Student: The target is the metal-binding domain-containing protein of the mycothiol-dependent maleylpyruvate isomerase family, from Actinomycetes, or possibly one domain of it.

Its sequence is MSEVGARAWFELASTGVLAVADAISSEQLDRPGLGEWDVRSLLGHTSRAFVTLVDYVGREPGPDVELVGTAGYYAAARALPSGDAAVAERGRAAGRALGDDPWSAVHAAADRALRVVHESADGTPAVTPFGTLVLADYLPTRALELTVHGLDLARATGQEPPAELVEACVPAVALCARISPGQAPQVLLALTGRTVLAPGFSLL

The starting design, a 72-residue minibinder, is MSVYERILRRAAELVRAYGAPRSYWRVKERLAREFAEAGLKLRQLYMAVYLAIMEFRGREPPPGLYERLRSA

Where does it sit?

Tutor: On a mostly helical surface, including the target's stretches from Ala8 to Asp22 and Trp103 to His118, plus a patch around Glu164. The binder faces it mainly with its second and third helices. All structures and outcomes here are computed predictions, not measurements.

Student: The first step is Tyr46Lys. Is it worth synthesizing for tighter binding?

Tutor: No, it probably binds far worse. Tyr46, in the binder's third helix, lies against the target's His107, Asp111 and Leu114 and hydrogen-bonds to Asp111. With lysine, no reliable complex emerges. Lysine could pair with an aspartate, but presumably cannot replace the ring's broad packing surface.

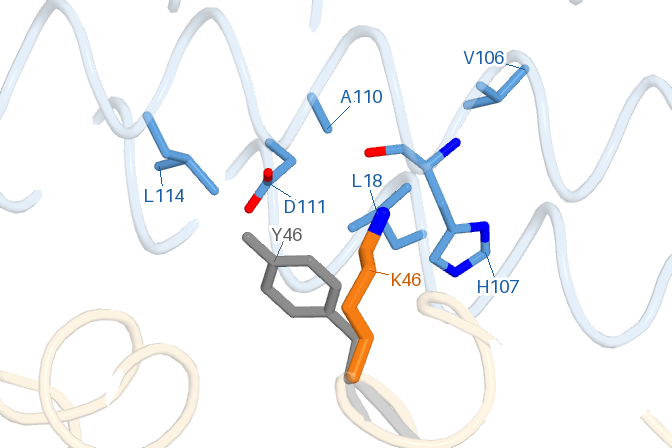
Tyr46Lys laid onto the earlier pose, with the old side chain gray, the new one orange, and target residues including His107, Asp111 and Leu114 blue. Only one of the repeated predictions is pictured each time, with dashes for its possible hydrogen bonds; a bond that most other predictions lack is treated as absent in the text.

Student: Does Tyr50Trp bind less well than the starting design?

Tutor: Yes, far less well, by prediction. Tyr50, one turn along the same helix, rests on the target's Thr15, Ala19 and Glu164 and hydrogen-bonds to Glu164. The variant's placement is uncertain; perhaps the larger ring fits poorly in this setting.

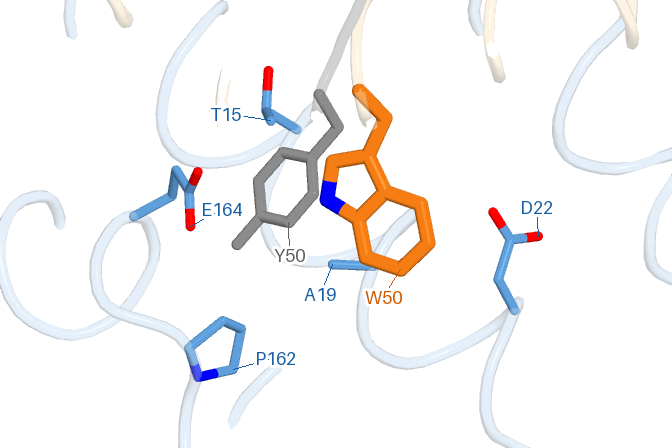
Tyr50Trp beside the target's Thr15, Ala19 and Glu164.

Student: What would you expect Arg22Asn to do to binding?

Tutor: Probably strengthen it. This binder loop position touches the target's Ala8 with either side chain, so the contacts don't explain the gain. The variant becomes the best design so far.

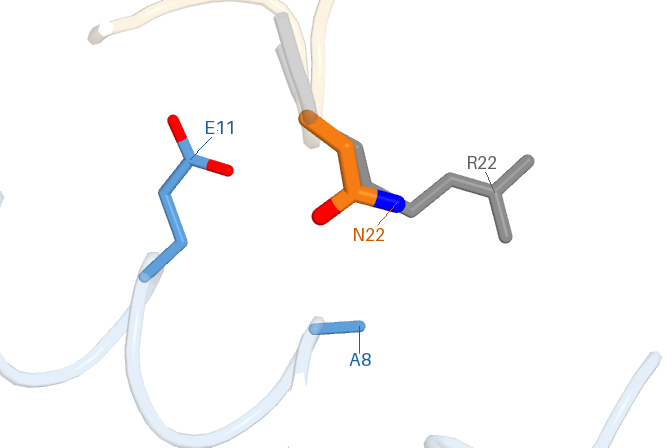
Arg22Asn beside the target's Ala8 and Glu11.

Student: With Asn22 in place, is Tyr50Trp affinity-enhancing or affinity-reducing?

Tutor: It is expected to be strongly reducing. Tryptophan keeps the contact with the target's Ala19 and a hydrogen bond to Glu164, but loses tyrosine's packing against Thr15 and Glu164. That suggests the bigger ring sits less snugly here.

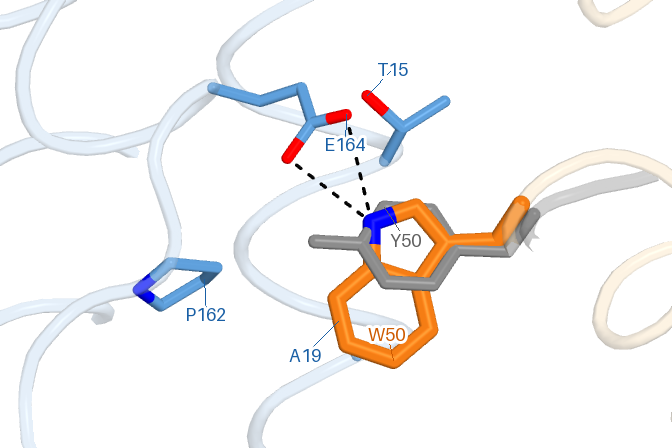
Tyr50Trp with the target's Thr15, Ala19, Pro162 and Glu164.

Student: Is Leu42Ile/Tyr50Trp/Arg57Gln/Arg59Glu worth making?

Tutor: No, predicted binding is far worse, with no dependable pose. In the binder's third helix, Leu42 lies against the target's His107, Ala108 and Asp111, and Arg57 forms a salt bridge with Glu167; Arg59, in the following loop, touches Ala163. Removing positive charge near an acidic patch could hurt, but Tyr50Trp alone already causes a large drop.

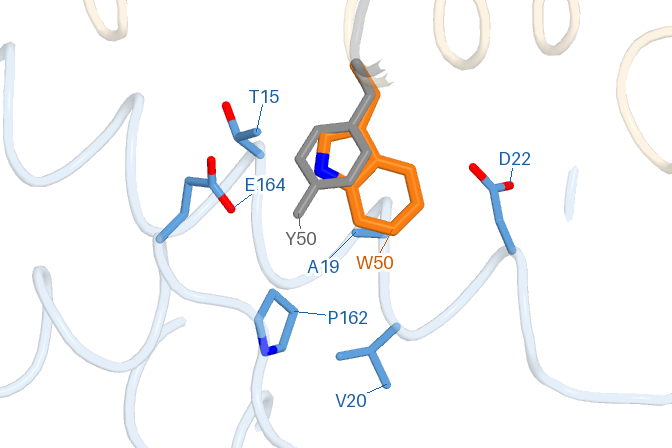
Tyr50Trp from this variant, laid onto the earlier pose near the target's Thr15, Ala19 and Glu164.

Student: Does Asn22Lys bind less well than the best design so far?

Tutor: Yes, the prediction is much weaker. Unlike asparagine, the binder's Lys22 makes no lasting contact, and its Leu42 also loses the target's Ala108. Since asparagine beats both arginine and lysine, a long positive side chain may suit this loop poorly, despite the target's nearby Glu11.

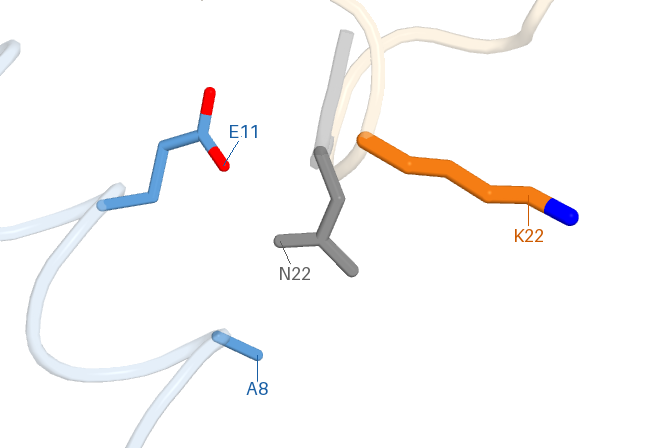
Asn22Lys beside the target's Ala8 and Glu11.

Student: What should Trp25Phe do to binding strength?

Tutor: Probably increase it. In the binder's second helix, both rings lie against the target's Leu114, Arg115 and His118, and the backbone hydrogen bond to Glu11 persists. The binder's Met47 loses the target's Asp22. The smaller ring may fit more easily, though the contacts show no clear cause. Phe25 joins Asn22 in the best design so far.

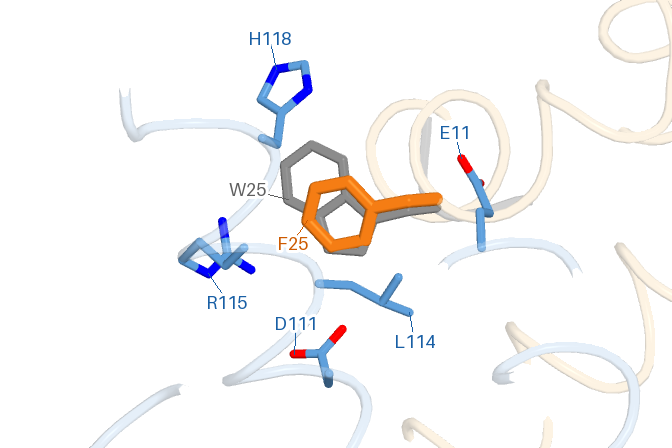
Trp25Phe with the target's Glu11, Leu114, Arg115 and His118.

Student: On that background, does Tyr50Trp enhance or reduce affinity?

Tutor: It is expected to reduce it greatly. Tyrosine still holds the target's Thr15, Ala19 and Glu164, while the tryptophan variant finds no convincing placement. Phe25 apparently does not help accommodate it.

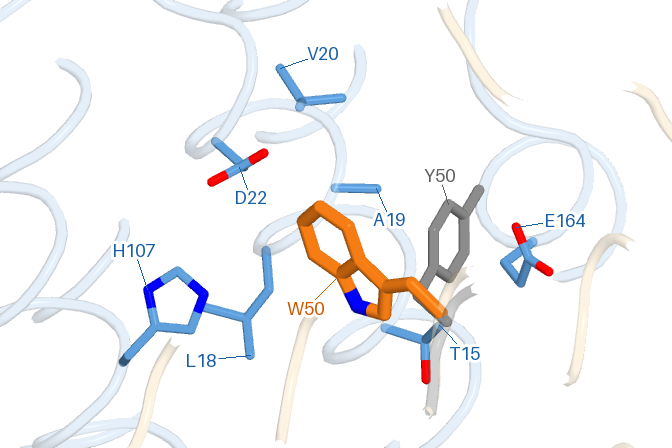
Tyr50Trp laid onto the earlier pose near the target's Thr15, Ala19 and Glu164.

Student: Would Phe25Tyr/Lys28Glu/Arg43Gln/Tyr50Gly be worth synthesizing?

Tutor: No, it probably binds far worse, and its pose is unresolved. The binder's Lys28, in the second helix, pairs with the target's Asp111, which glutamate would repel. Its Arg43, in the third, pairs with the target's Asp22 and rests on Trp103 and His107; glutamine lacks the charge. Glycine removes the ring at position 50, and tyrosine adds a hydroxyl at 25. No single substitution can be blamed.

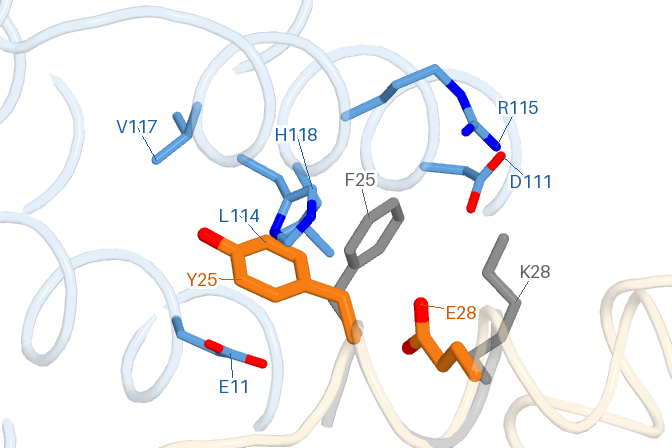
Phe25Tyr and Lys28Glu laid onto the earlier pose near the target's Asp111, Leu114, Arg115 and His118.

Student: Does Asn22Tyr/Tyr24Leu/Tyr50Trp/Leu65Gln bind less well than the best design so far?

Tutor: No, it is predicted to bind better, and all four are carried forward. Where Asn22 only grazes the target's Ala8 and Glu11, Tyr22 lies against Ala8 and Leu12. Leu24, in the second helix, keeps the backbone hydrogen bond to Glu11 and the contact with Thr15, but gives up packing on Glu11, Leu18 and Leu114. Trp50 covers Thr15, Ala19 and Pro162 and hydrogen-bonds to Glu164. In the fourth helix, Gln65 loses leucine's faint contact with the target's Asp22.

Elsewhere, the binder's Tyr46 gains Leu18, Met47 regains Asp22, and Arg68 trades a hydrogen bond to the Asp22 backbone for contact with Ala23. Shrinking residue 24 may let the binder settle in a way that suits tryptophan, but no substitution can take the credit alone.

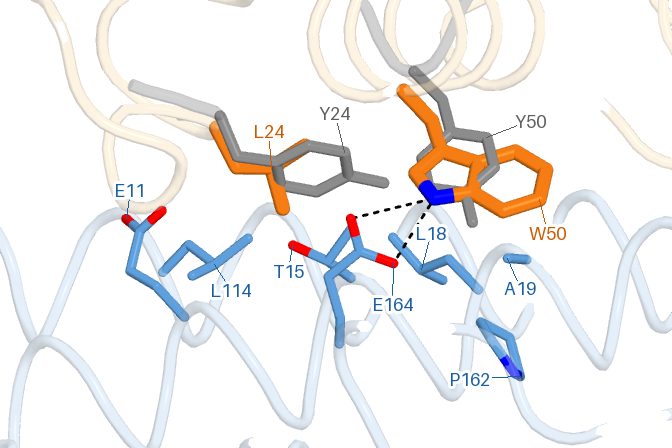
Tyr50Trp and Tyr24Leu with the target's Glu11, Thr15, Leu18, Ala19, Pro162 and Glu164.

Student: What would you expect from Tyr46Lys in this design?

Tutor: Probably much weaker binding, again without a trustworthy pose. The binder's Tyr46 now spans the target's Leu18, His107, Asp111 and Leu114 and still hydrogen-bonds to Asp111. A charged, flexible chain seems a poor replacement between those leucines.

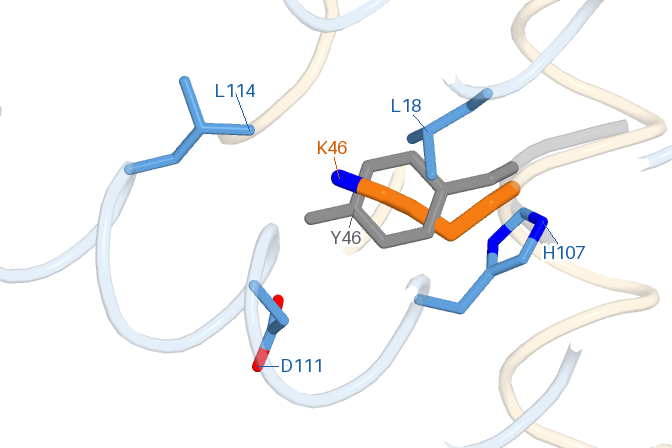
Tyr46Lys with the target's Leu18, His107, Asp111 and Leu114.

Student: Is Phe25Met affinity-enhancing or affinity-reducing?

Tutor: It is expected to be reducing. Methionine keeps the target's Leu114 and Arg115 but misses His118, and the binder's Trp50 loses Pro162. Both phenylalanine and tryptophan reach His118, so a flat ring seems useful here. Phe25 stays.

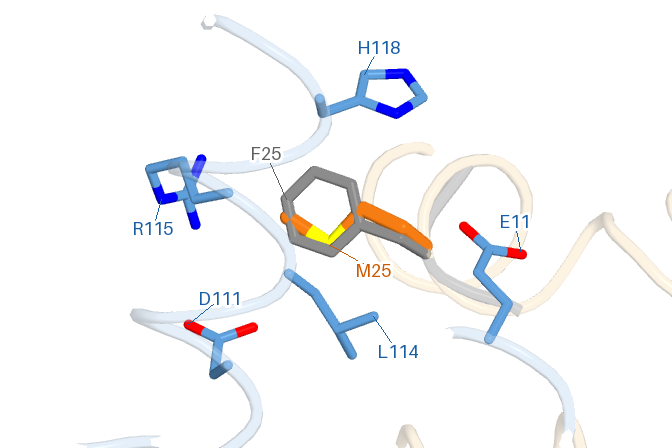
Phe25Met with the target's Leu114, Arg115 and His118.

Student: Is Arg59Glu worth making for tighter binding?

Tutor: Probably not; predicted binding looks about the same. The loop's contact with the target's Ala163 becomes marginal, and the binder's Leu42 loses His107. Tolerating a charge reversal suggests position 59 is peripheral. Arginine is kept.

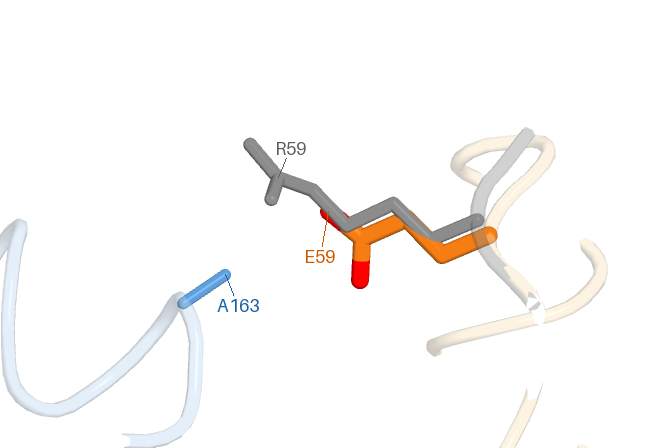
Arg59Glu beside the target's Ala163.

Student: Does Arg43Tyr bind less well than the best design so far?

Tutor: Yes, far less well in the prediction. Tyrosine retains the target's His107 but loses Trp103 and the salt bridge with Asp22. The binder's Trp50 shifts from Thr15 and Pro162 to Leu18 and a hydrogen bond with Asp22, while its Leu24 gains Ser14 and Leu42 loses His107. Arginine's charge and reach probably help hold the helix in position.

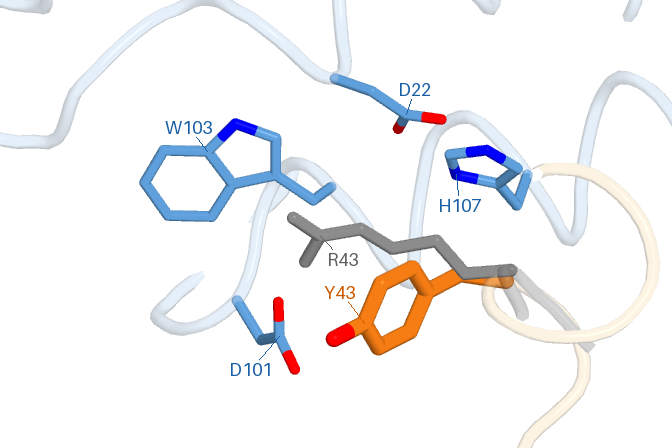
Arg43Tyr with the target's Asp22, Trp103 and His107.

Student: How would Tyr22His/Leu24Glu/Leu42Met/Arg68Lys affect binding?

Tutor: It would probably weaken it greatly; no credible arrangement appears. These positions otherwise contact the target's Ala8 and Leu12, Glu11 and Thr15, His107 and Asp111, and Ala23, respectively. Glutamate near Glu11 could be repelled, and histidine offers less nonpolar surface than tyrosine, but the four effects cannot be separated.

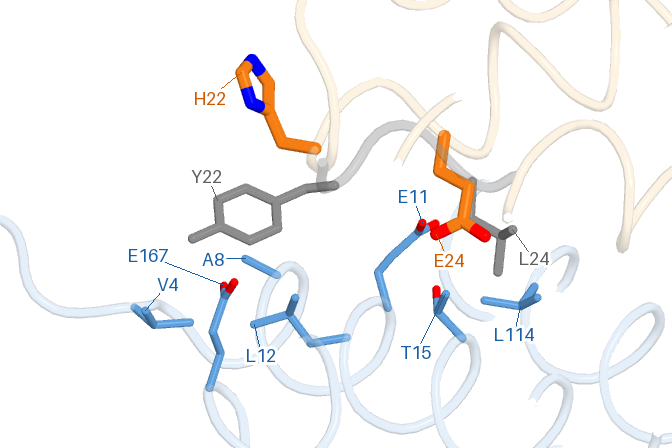
Leu24Glu and Tyr22His laid onto the earlier pose near the target's Ala8, Glu11, Leu12 and Thr15.

Student: Would Glu29Trp enhance or reduce affinity?

Tutor: A large reduction is expected, with the pose left uncertain. Glu29, in the binder's second helix, forms a salt bridge with the target's Arg115, although it also lies near Asp111. Tryptophan removes both attraction and repulsion and adds bulk, apparently a poor trade.

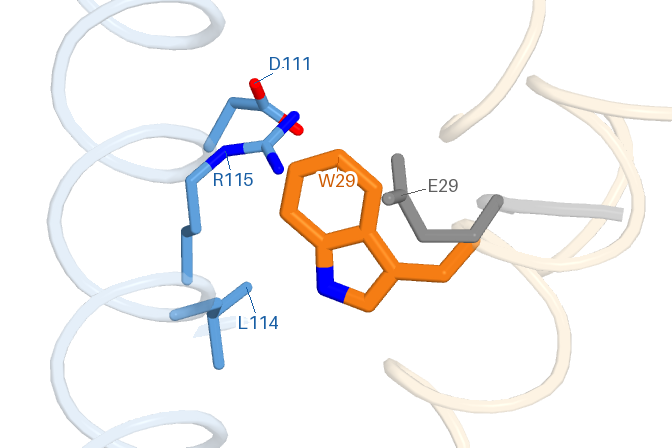
Glu29Trp with the target's Asp111, Leu114 and Arg115.

Student: Is Lys28His worth synthesizing?

Tutor: No, it probably binds far worse, and it has no reliable placement. The binder's Lys28 pairs with the target's Asp111 while sitting close to Arg115. Histidine is shorter and mostly neutral, so it likely cannot maintain that salt bridge.

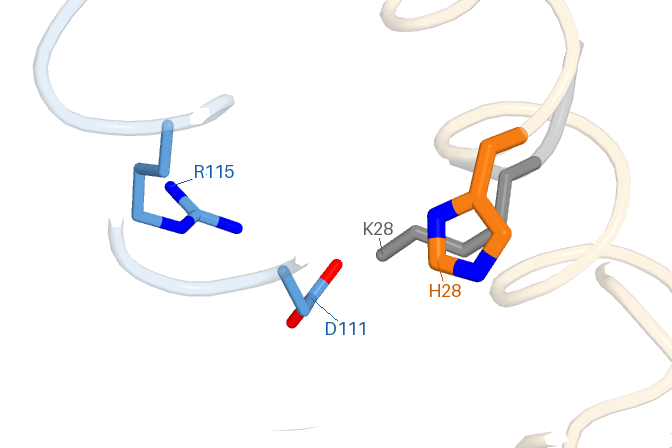
Lys28His with the target's Asp111 and Arg115.

Student: Which design comes out best overall?

Tutor: The one from the tenth step, carrying Arg22Tyr/Tyr24Leu/Trp25Phe/Tyr50Trp/Leu65Gln relative to the start. It is predicted to bind far better than the starting design, with a confidently modelled interface.

Its sequence is MSVYERILRRAAELVRAYGAPYSLFRVKERLAREFAEAGLKLRQLYMAVWLAIMEFRGREPPPGQYERLRSA

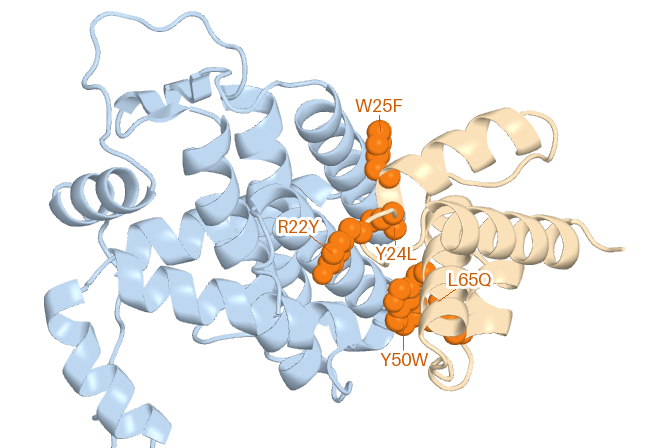
The whole final complex, with the target pale blue, the binder pale orange, and side chains that differ from the start as orange spheres.

Student: What does this target want from a binder?

Tutor: The predictions favor aromatic packing supported by matched charges. Binder Tyr46 covers the target's Leu18, His107 and Leu114 while hydrogen-bonding to Asp111. Position 25 favors a ring against Leu114, Arg115 and His118, with phenylalanine ahead of tryptophan and methionine. Binder Lys28 and Glu29 complement the target's Asp111 and Arg115, and Arg43 pairs with its Asp22 while resting on Trp103 and His107.

Position 50 appears to suit a ring that packs over Thr15 and Ala19 and donates a hydrogen bond to Glu164. Tryptophan is favored there only in the design that also brings Tyr22, Leu24 and Gln65. Binder Arg57 pairs with Glu164 and Glu167 but is never changed alone, and position 59 looks tolerant.

The predictions argue against lysine at binder positions 22 or 46, against giving up the charges at 28, 29 or 43, and against assuming a substitution behaves alike in every background.